User: The target is phospholysine phosphohistidine inorganic pyrophosphate phosphatase from Oceanospirillales.

Target sequence: MHLKAVCLDLSGVLYQGPRLLPDARESIAQLRRAGLPLRFVTNTSQRSRHQILVDLETLGLAVEPEELFTAPQAAHQWLKQHGYRPLCLIHPNLKKEFSGLPQQAPNAVLMGDAGKGFTYAHLDQAFRLLHDGAPLVAMGDNRYYQLDDGLHLDAGPFVRALEYAADCQAIITGKPSATFFQQVITSLECDAGEVLMVGDDAASDVQGALNAGLQGALVKTGKYRPGDETRIDGHYWLEDGIAAVVRRVLA

Starting minibinder: LKMSPESRELNRKILELIADVLRRMAAGGGEDPEELVRELIRLLKIFYYFLEDVEIEFERQRRAAQ

Here is the predicted structure of the unmutated complex.
């Protein structure tokens, strides 16, 4: 196996909430000293790219802007590449990130975690565009998420509602999609099989990476539960944490 | 023309990080000066890209006002 780059998930691999996980900073430093290009990836669609970069600096992680890849960024690139003008059902924090795309007379639907923006009127407008042949682009399709006051709906139920109503299939731009991983690989000067994706999510991170032709490493930190690895189809690494992954990379 | 509340908060945070690096550089402590310069350059890149987004935000406001 000839690794030429490492792709790192953020939450659950490098930090948990406001705290760095053990050896996260040193692990990054070791990979950089070995001359390995790094990419940092996240599925969040509630924080802008600049908010994430500031958060990383606050945690003491030295991440260059060019090394960060997000689901919104993947959606933006996909829409721009195909010349689309999106109707945006997205988190308010992301409005600036998409303001550079023309949005008059929309011919695509972009969905993320719009929360209270998922009104009947907005979904009905999106439906009519999709019924007329517009693509549905979703930054992710998770079912729900946890806040201090309990579980809340994520974008996934609304994506499914529109897929059903318009008899269409959403293009997912976040992990585990091939679209997401292909954009990361395109930023590197190497083949997919030479890139190791490190994550705490067996499906989104590891299986998604394997399906896109990358190598995959599952860490036992973050959201990992014993036995998650048995659901992975293909060859994968299983390690206690990022430090163990890095020791194996550099061995 | 106005920055959104999100943009104003992000502006404040970035400037605080830059100011902290500048204070550490001026103090002449035990930190590696090359690492401090790299940290500052990285923060200035983040600030530069943030300002490009603010310019886009202002242009959209100007066009909406026409």
């Amino acid at each position: 196996m000839h690794l030429k780059a490492v792709c790192l998930d953020l939450s659950g691999v490098l930090y948990q909430g406001p705290r760095l996980l053990p050896d996260a900073r040193e692990s990054i430093a070791q990979l950089r000293r070995a001359g390995l290009p790094l990419r940092f990836v996240t599925n969040t669609s509630q924080r802008s790219r600049h908010q994430i970069l500031v958060d990383l600096e606050t945690l003491g992680l030295a991440v260059e802007p060019e090394e960060l890849f997000t689901a919104p960024q993947a959606a933006h690139q996909w829409l721009k590449q195909h010349g689309y003008r999106p109707l945006c059902l997205i988190h308010p924090n992301l409005k600036k990130e998409f303001s550079g795309l023309p949005q008059q007379a929309p011919n695509a639907v972009l969905m993320g975690d719009a929360g209270k923006g998922f009104t009947y009127a907005h979904l009905d407008q999106a439906f009519r565009l999709l019924h007329d042949g517009a693509p549905l682009v979703a930054m992710g399709d998770n079912r729900y998420y946890q806040l201090d006051d309990g579980l809340h709906l994520d974008a996934g139920p609304f994506v499914r509602a529109l897929e059903y109503a318009a008899d269409c299939q959403a293009i997912i731009t976040g992990k585990p999609s091939a679209t997401f991983f292909q954009q990361v690989i395109t930023s590197l000067e190497c083949d997919a099989g030479e890139v190791l994706m490190v994550g705490d999510d067996a499906a989104s991170d590891v299986q998604g990476a394997l399906n896109a032709g990358l190598q995959g490493a599952l860490v036992k930190t973050g959201k990992y539960r014993p036995g998650d690895e048995t659901r992975i189809d293909g060859h994968y690494w299983l390690e206690d944490g990022i430090a163990a992954v890095v020791r194996r990379v550099l061995a | 023309l106005k920055m959104s509340p999100e943009s104003r908060e992000l502006n404040r945070k970035i400037l605080e990080l830059i100011a902290d690096v500048l204070r550490r550089m001026a103090a002449g402590g035990g930190e590696d000066p090359e690492e401090l310069v790299r940290e500052l350059i990285r923060l200035l890149k983040i600030f530069y890209y943030f300002l490009e987004d603010v310019e886009i935000e202002f242009e959209r406001q100007r066009r909406a006002a026409q």

All structures here are predicted, and every outcome is computed from their interfaces rather than measured.

What happens with I46->T/F50->Y in the binder's second helix?

Expert: Binder I46 rests against target L53, and binder F50 against target H50. The design underperforms the starting binder in silico. Both replacements keep those partners, and Y50 adds a backbone hydrogen bond to H50, but binder D53 and R60 lose contacts with target K96 and S99, respectively. Small, polar threonine may suit L53 poorly, though neither mutation is tested alone.

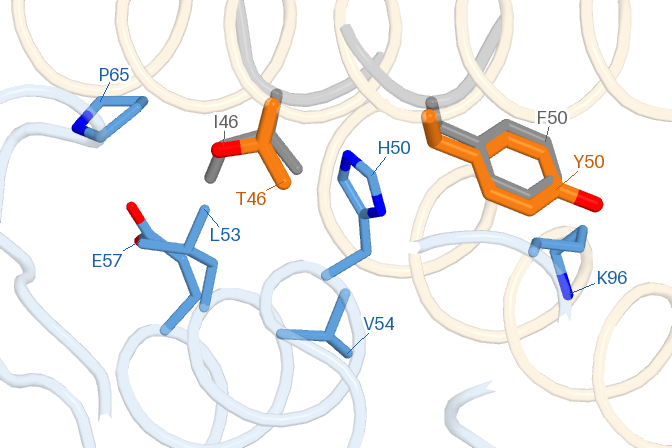
I46->T/F50->Y near target H50 and L53, with old side chains gray, new ones orange and target residues blue. Only one of the repeated predictions is pictured each time, with dashes for its possible hydrogen bonds; only those that persist from model to model count as bonds in the text.

User: What about D53->W?

Expert: Binder D53, in helix 2, hydrogen-bonds to target H50 and touches K96. The calculation disfavors the mutation. Tryptophan lies against both and bonds to the K96 backbone, but the H50 hydrogen bond from this position disappears, as does binder I56's contact with target S99. New polar contacts elsewhere apparently do not compensate.

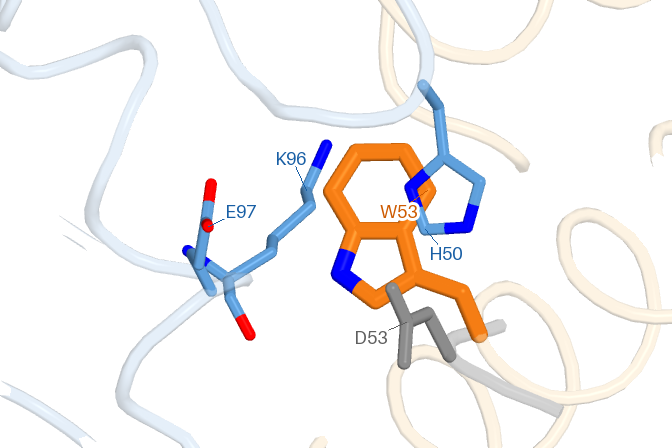
D53->W with target H50, K96 and E97.

User: How does E39->D/K45->L fare?

Expert: In helix 2, binder E39 sits near the like-charged target E57, while K45 forms salt bridges with target E64 and E66 and touches P65. This design is strongly disfavored by the calculation, and no reliable binding arrangement emerges. Removing lysine from an acidic patch is a plausible cause, but D39 could contribute.

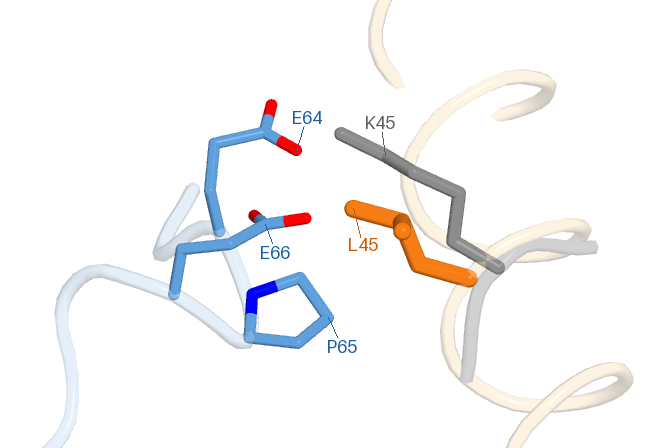
K45->L overlaid on the parent's pose, beside target E64, P65 and E66.

User: And S7->D, in helix 1?

Expert: Binder S7 hydrogen-bonds to target K96. The design outperforms the parent in silico and takes its place. Aspartate lies against K96 and forms a salt bridge with it. Pairing opposite charges probably outweighs the loss of binder R60's contacts with target S99.

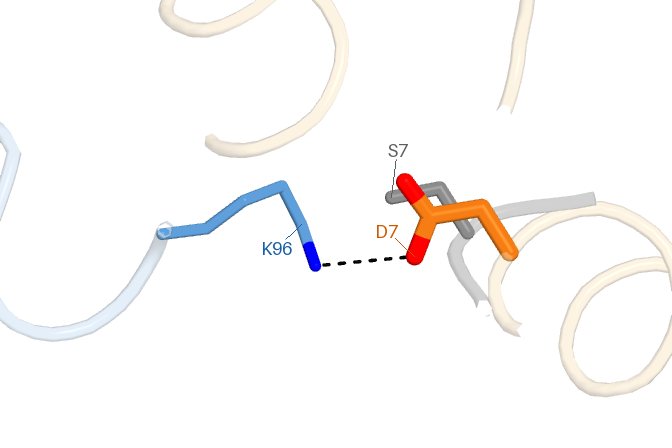
S7->D beside target K96.

User: What does L22->A do?

Expert: Binder L22, in helix 1, has no consistent target partner. The design ties with the parent in silico and is not kept. Alanine also stays off the target, which likely explains the tie, although binder R60 touches target S99 again.

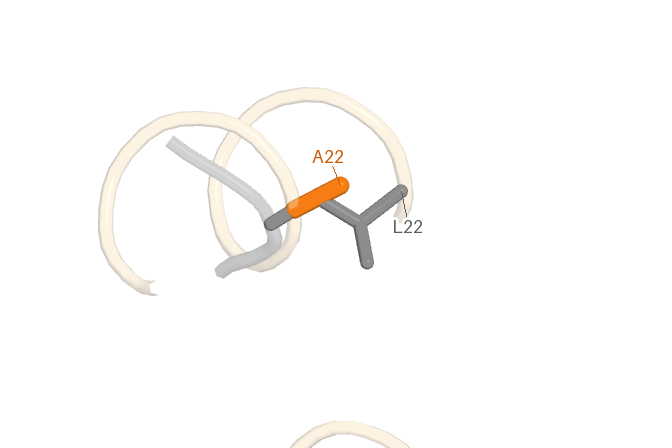
L22->A, with no target residue close enough to draw.

User: And E35->D?

Expert: Binder E35 lies in helix 2 without any lasting target contact. The calculation has no real preference, so the parent stays. The shorter aspartate keeps the charge and likewise finds no partner, presumably leaving the interface undisturbed.

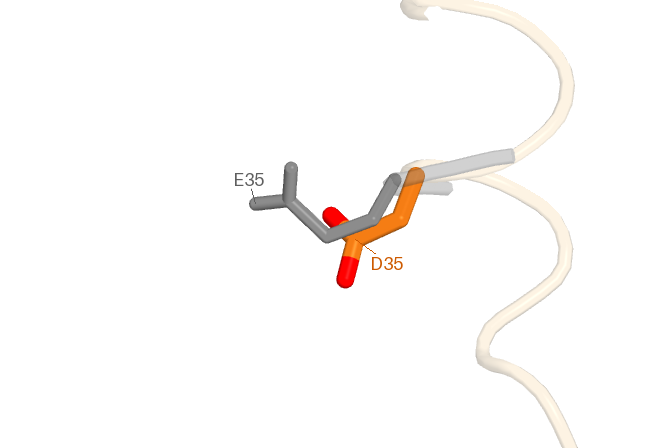
E35->D, with no target residue near enough to show.

User: What comes of L10->R?

Expert: From helix 1, binder L10 nestles against target H50, Q51 and V54. The mutation underperforms by a wide margin in silico. Arginine gains a salt bridge to target D55 but leaves H50. Binder D7 also loses its salt bridge to target K96, and binder K13 and I14 come away from target V54. The long, charged side chain seems to unsettle the helix's fit.

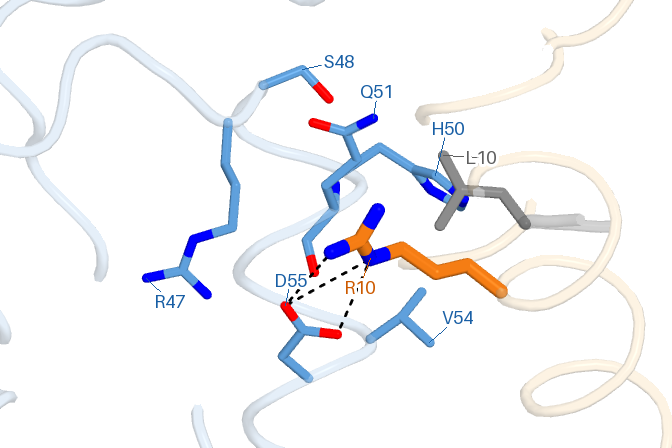
L10->R among target H50, Q51, V54 and D55.

User: How about E39->Q?

Expert: Binder E39 holds a negative charge close to the acidic target E57. The calculation favors this design, so the parent now carries S7->D/E39->Q. Glutamine hydrogen-bonds to that same glutamate. With similar reach but a neutral amide, it likely turns a repulsion into an attraction.

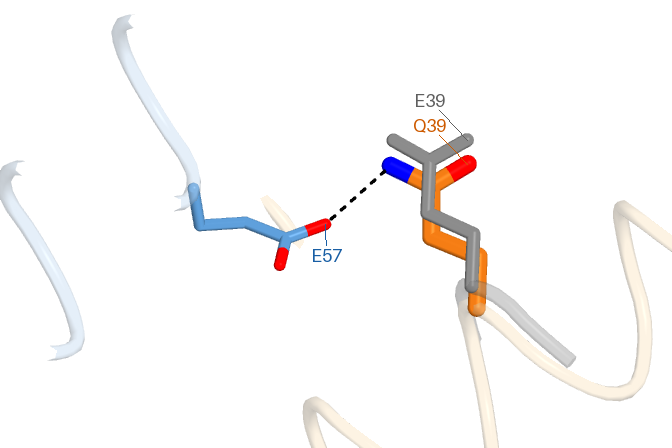
E39->Q beside target E57.

User: What happens with L10->Q/R42->M?

Expert: Binder L10 contacts target H50, Q51 and V54. Binder R42, in helix 2, forms salt bridges with target E57 and E64 and lies along the A62 to E64 loop. The pair is heavily disfavored by the calculation, which cannot place the binder with confidence. Lost hydrophobic contact at 10, lost charge at 42, or both could be responsible.

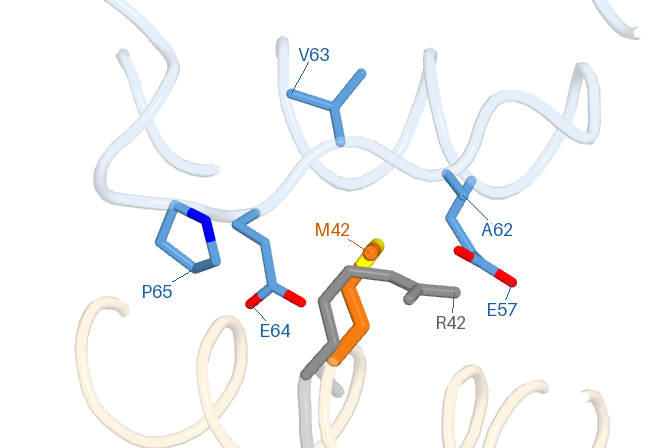
R42->M with target E57, A62, V63 and E64.

User: And E6->T/Y49->V?

Expert: Binder E6, in helix 1, only grazes target N93, while Y49, in helix 2, leans on target P65. In silico, the design underperforms the parent. T6 brushes target Q51 and N93, and V49 touches target H50 instead of P65. Valine may be too short to replace a ring against the proline, though its effect is not isolated.

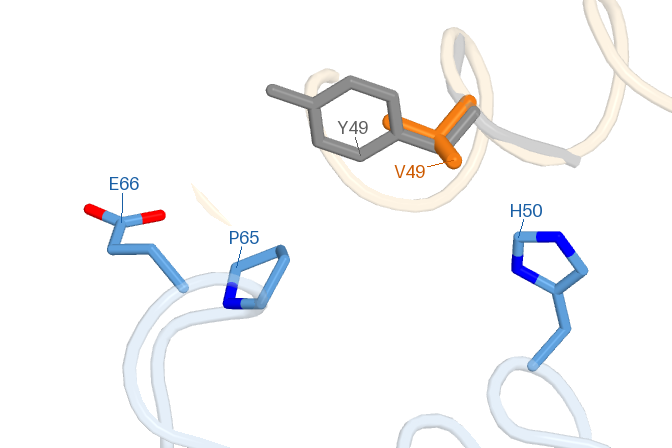
Y49->V with target H50, P65 and E66.

User: What about K13->F/V54->N?

Expert: Binder K13, in helix 1, touches target V54. The binder's own V54, in helix 2, hardly reaches target K96. The calculation disfavors the combination. F13 keeps the valine contact, and N54 meets K96 with a hydrogen bond. Binder R60 now approaches the like-charged target K95, which may cost something, but the contacts give no clear explanation.

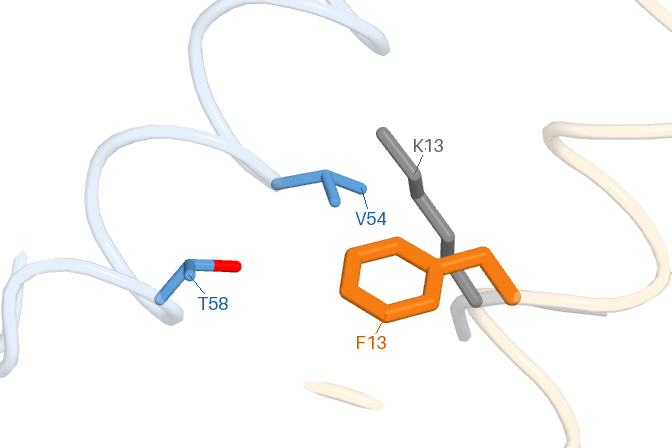
K13->F near target V54 and T58.

User: How does R42->L/D53->E compare?

Expert: Binder R42 pairs with target E57 and E64, while binder D53 hydrogen-bonds to target H50 and touches K96. This design greatly underperforms in silico. Leucine still lies along the target loop, but the salt bridges vanish, along with binder Q39's bond to target E57. E53 keeps the H50 bond and gains a salt bridge to K96, yet nears the acidic target E97. Both lost attraction and new repulsion may matter.

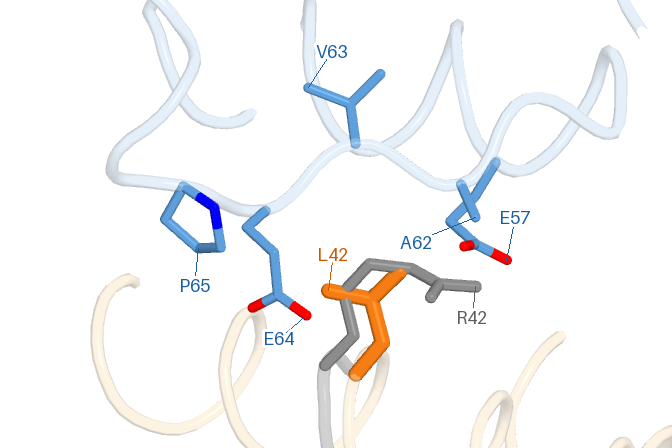
R42->L with target E57, A62, V63 and E64.

User: And R42->Y alone?

Expert: Binder R42 runs past target A62 and V63, its charge shared between target E57 and E64. Tyrosine is strongly disfavored by the calculation, and the binder's placement becomes uncertain. This single mutation shows that the position matters in its own right, probably because a rigid, neutral ring cannot satisfy the glutamates as arginine does.

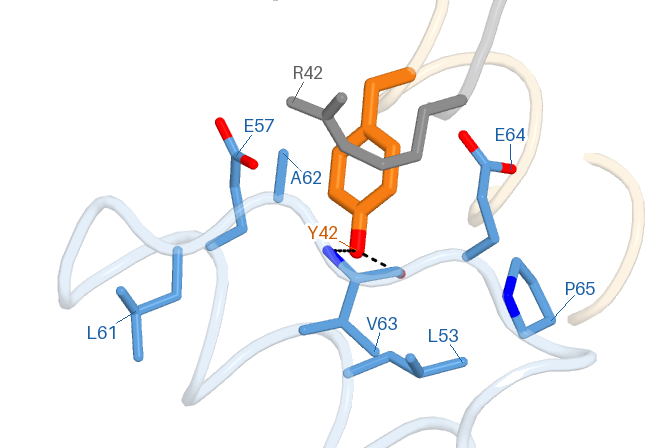
R42->Y near target L53, E57, A62 and E64.

User: What does R42->S/E57->W give?

Expert: Binder R42 bridges target E57 and E64, while the binder's own E57, in helix 2, rests on target K96. The design underperforms severely in silico. Serine hydrogen-bonds to target E57 and the V63 backbone but makes no salt bridge, and binder Q39 loses its hydrogen bond. W57 stays against K96. Losing arginine is the likelier cause, given the other mutations at 42, though tryptophan may contribute.

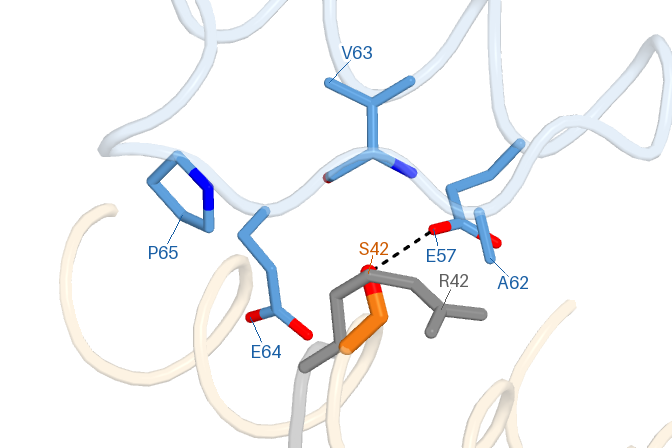
R42->S with target E57, V63 and E64.

User: How about R8->Q/I46->M?

Expert: Binder R8, in helix 1, has no regular target contact, and I46 touches target L53. The design is favored by the calculation, and both mutations join the parent. Q8 remains unengaged, while M46 reaches target V54 as well as L53. Binder D53 sits less closely against target H50 but keeps its hydrogen bond. Flexible methionine may cover the hydrophobic patch better, although removing the charge at 8 could also help.

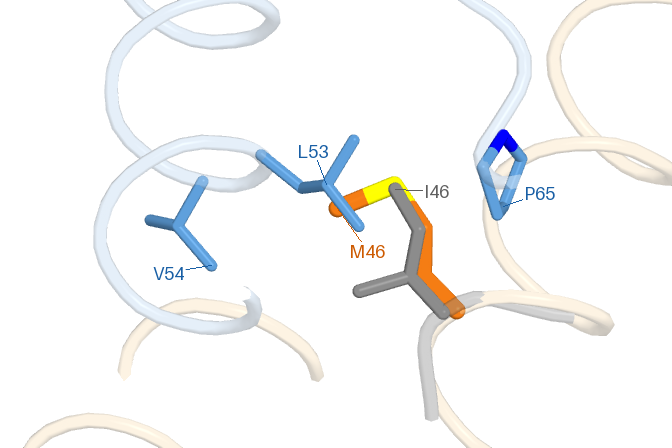
I46->M with target L53, V54 and P65.

User: What happens with Y49->F?

Expert: In this parent, binder Y49 lies against target P65 and hydrogen-bonds to E66. The two designs are about level in silico, so tyrosine stays. Phenylalanine keeps the proline contact without the hydrogen bond, suggesting that the ring matters more than the hydroxyl.

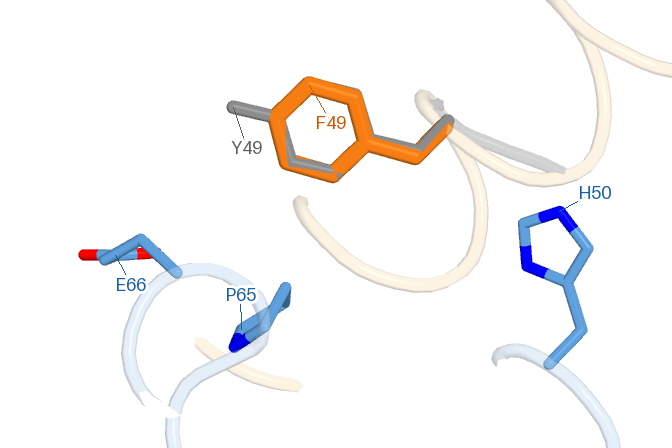
Y49->F with target H50, P65 and E66.

User: And L10->K/D53->E?

Expert: Binder L10 sits against target H50, Q51 and V54, and binder D53 engages target H50 and K96. The calculation disfavors this pair sharply and yields no dependable pose. Every design that puts a polar or charged residue at 10 fares poorly, which casts suspicion on lysine. However, D53->E also appears in another heavily disfavored design and is never tested alone.

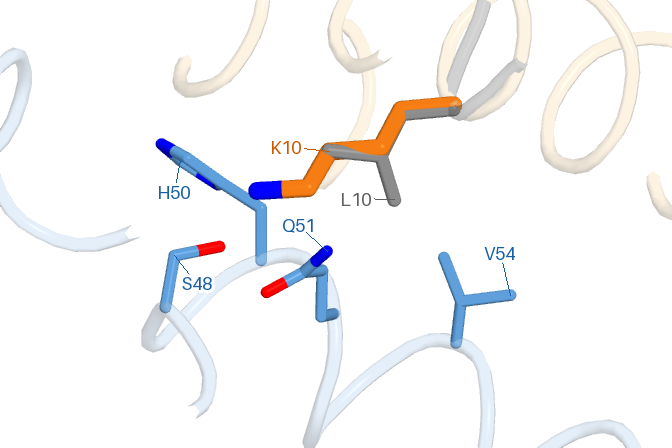
L10->K overlaid on the parent's pose, near target H50, Q51 and V54.

User: What about E6->D?

Expert: Binder E6 makes only glancing contact with target Q51 and N93. The calculation is essentially indifferent, and the parent is retained. Aspartate just brushes N93, so this position is probably too peripheral for the shortening to matter.

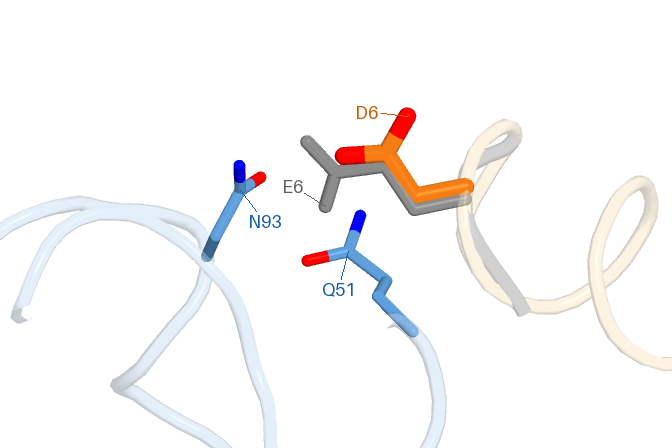
E6->D near target Q51 and N93.

User: Which design is best overall, and what does this target want from a binder?

Expert: The best carries S7->D/R8->Q/E39->Q/I46->M. It far outperforms the starting binder in silico, and its interface is predicted with confidence.

Final sequence: LKMSPEDQELNRKILELIADVLRRMAAGGGEDPEELVRQLIRLLKMFYYFLEDVEIEFERQRRAAQ

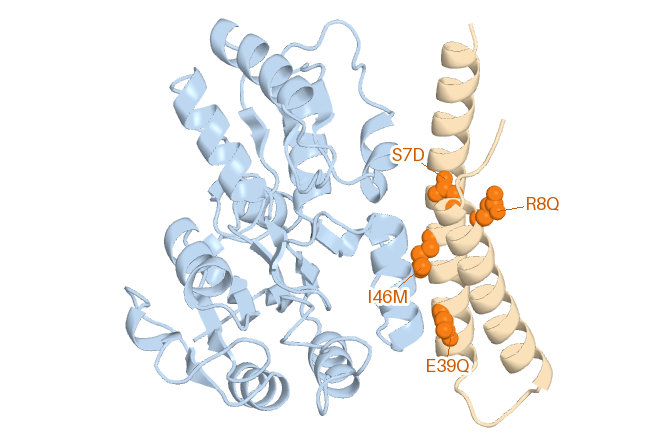
The whole final complex, with the target pale blue, the binder pale orange and side chains that differ from the start as orange spheres.

The predictions favor hydrophobic contacts flanked by matched charges. Against the target helix bearing H50, L53 and V54, they favor leucine at binder position 10 and a nonpolar side chain at 46, where methionine succeeds alongside R8->Q. At binder 49, either tyrosine or phenylalanine serves against target P65.

Facing the acidic target residues E57, E64 and E66, the predictions favor arginine at binder 42, a neutral hydrogen-bond donor at 39 and, less certainly, lysine at 45. They also favor aspartate at binder 7 to pair with target K96, and at binder 53 to hydrogen-bond to target H50.

The changes to avoid, by these calculations, are removing the binder's positive charge at 42, placing an acid at 39, putting tryptophan at 53 and introducing a charge at 10, even one that gains a salt bridge. The single mutations tried at binder positions 6, 22 and 35 make little predicted difference.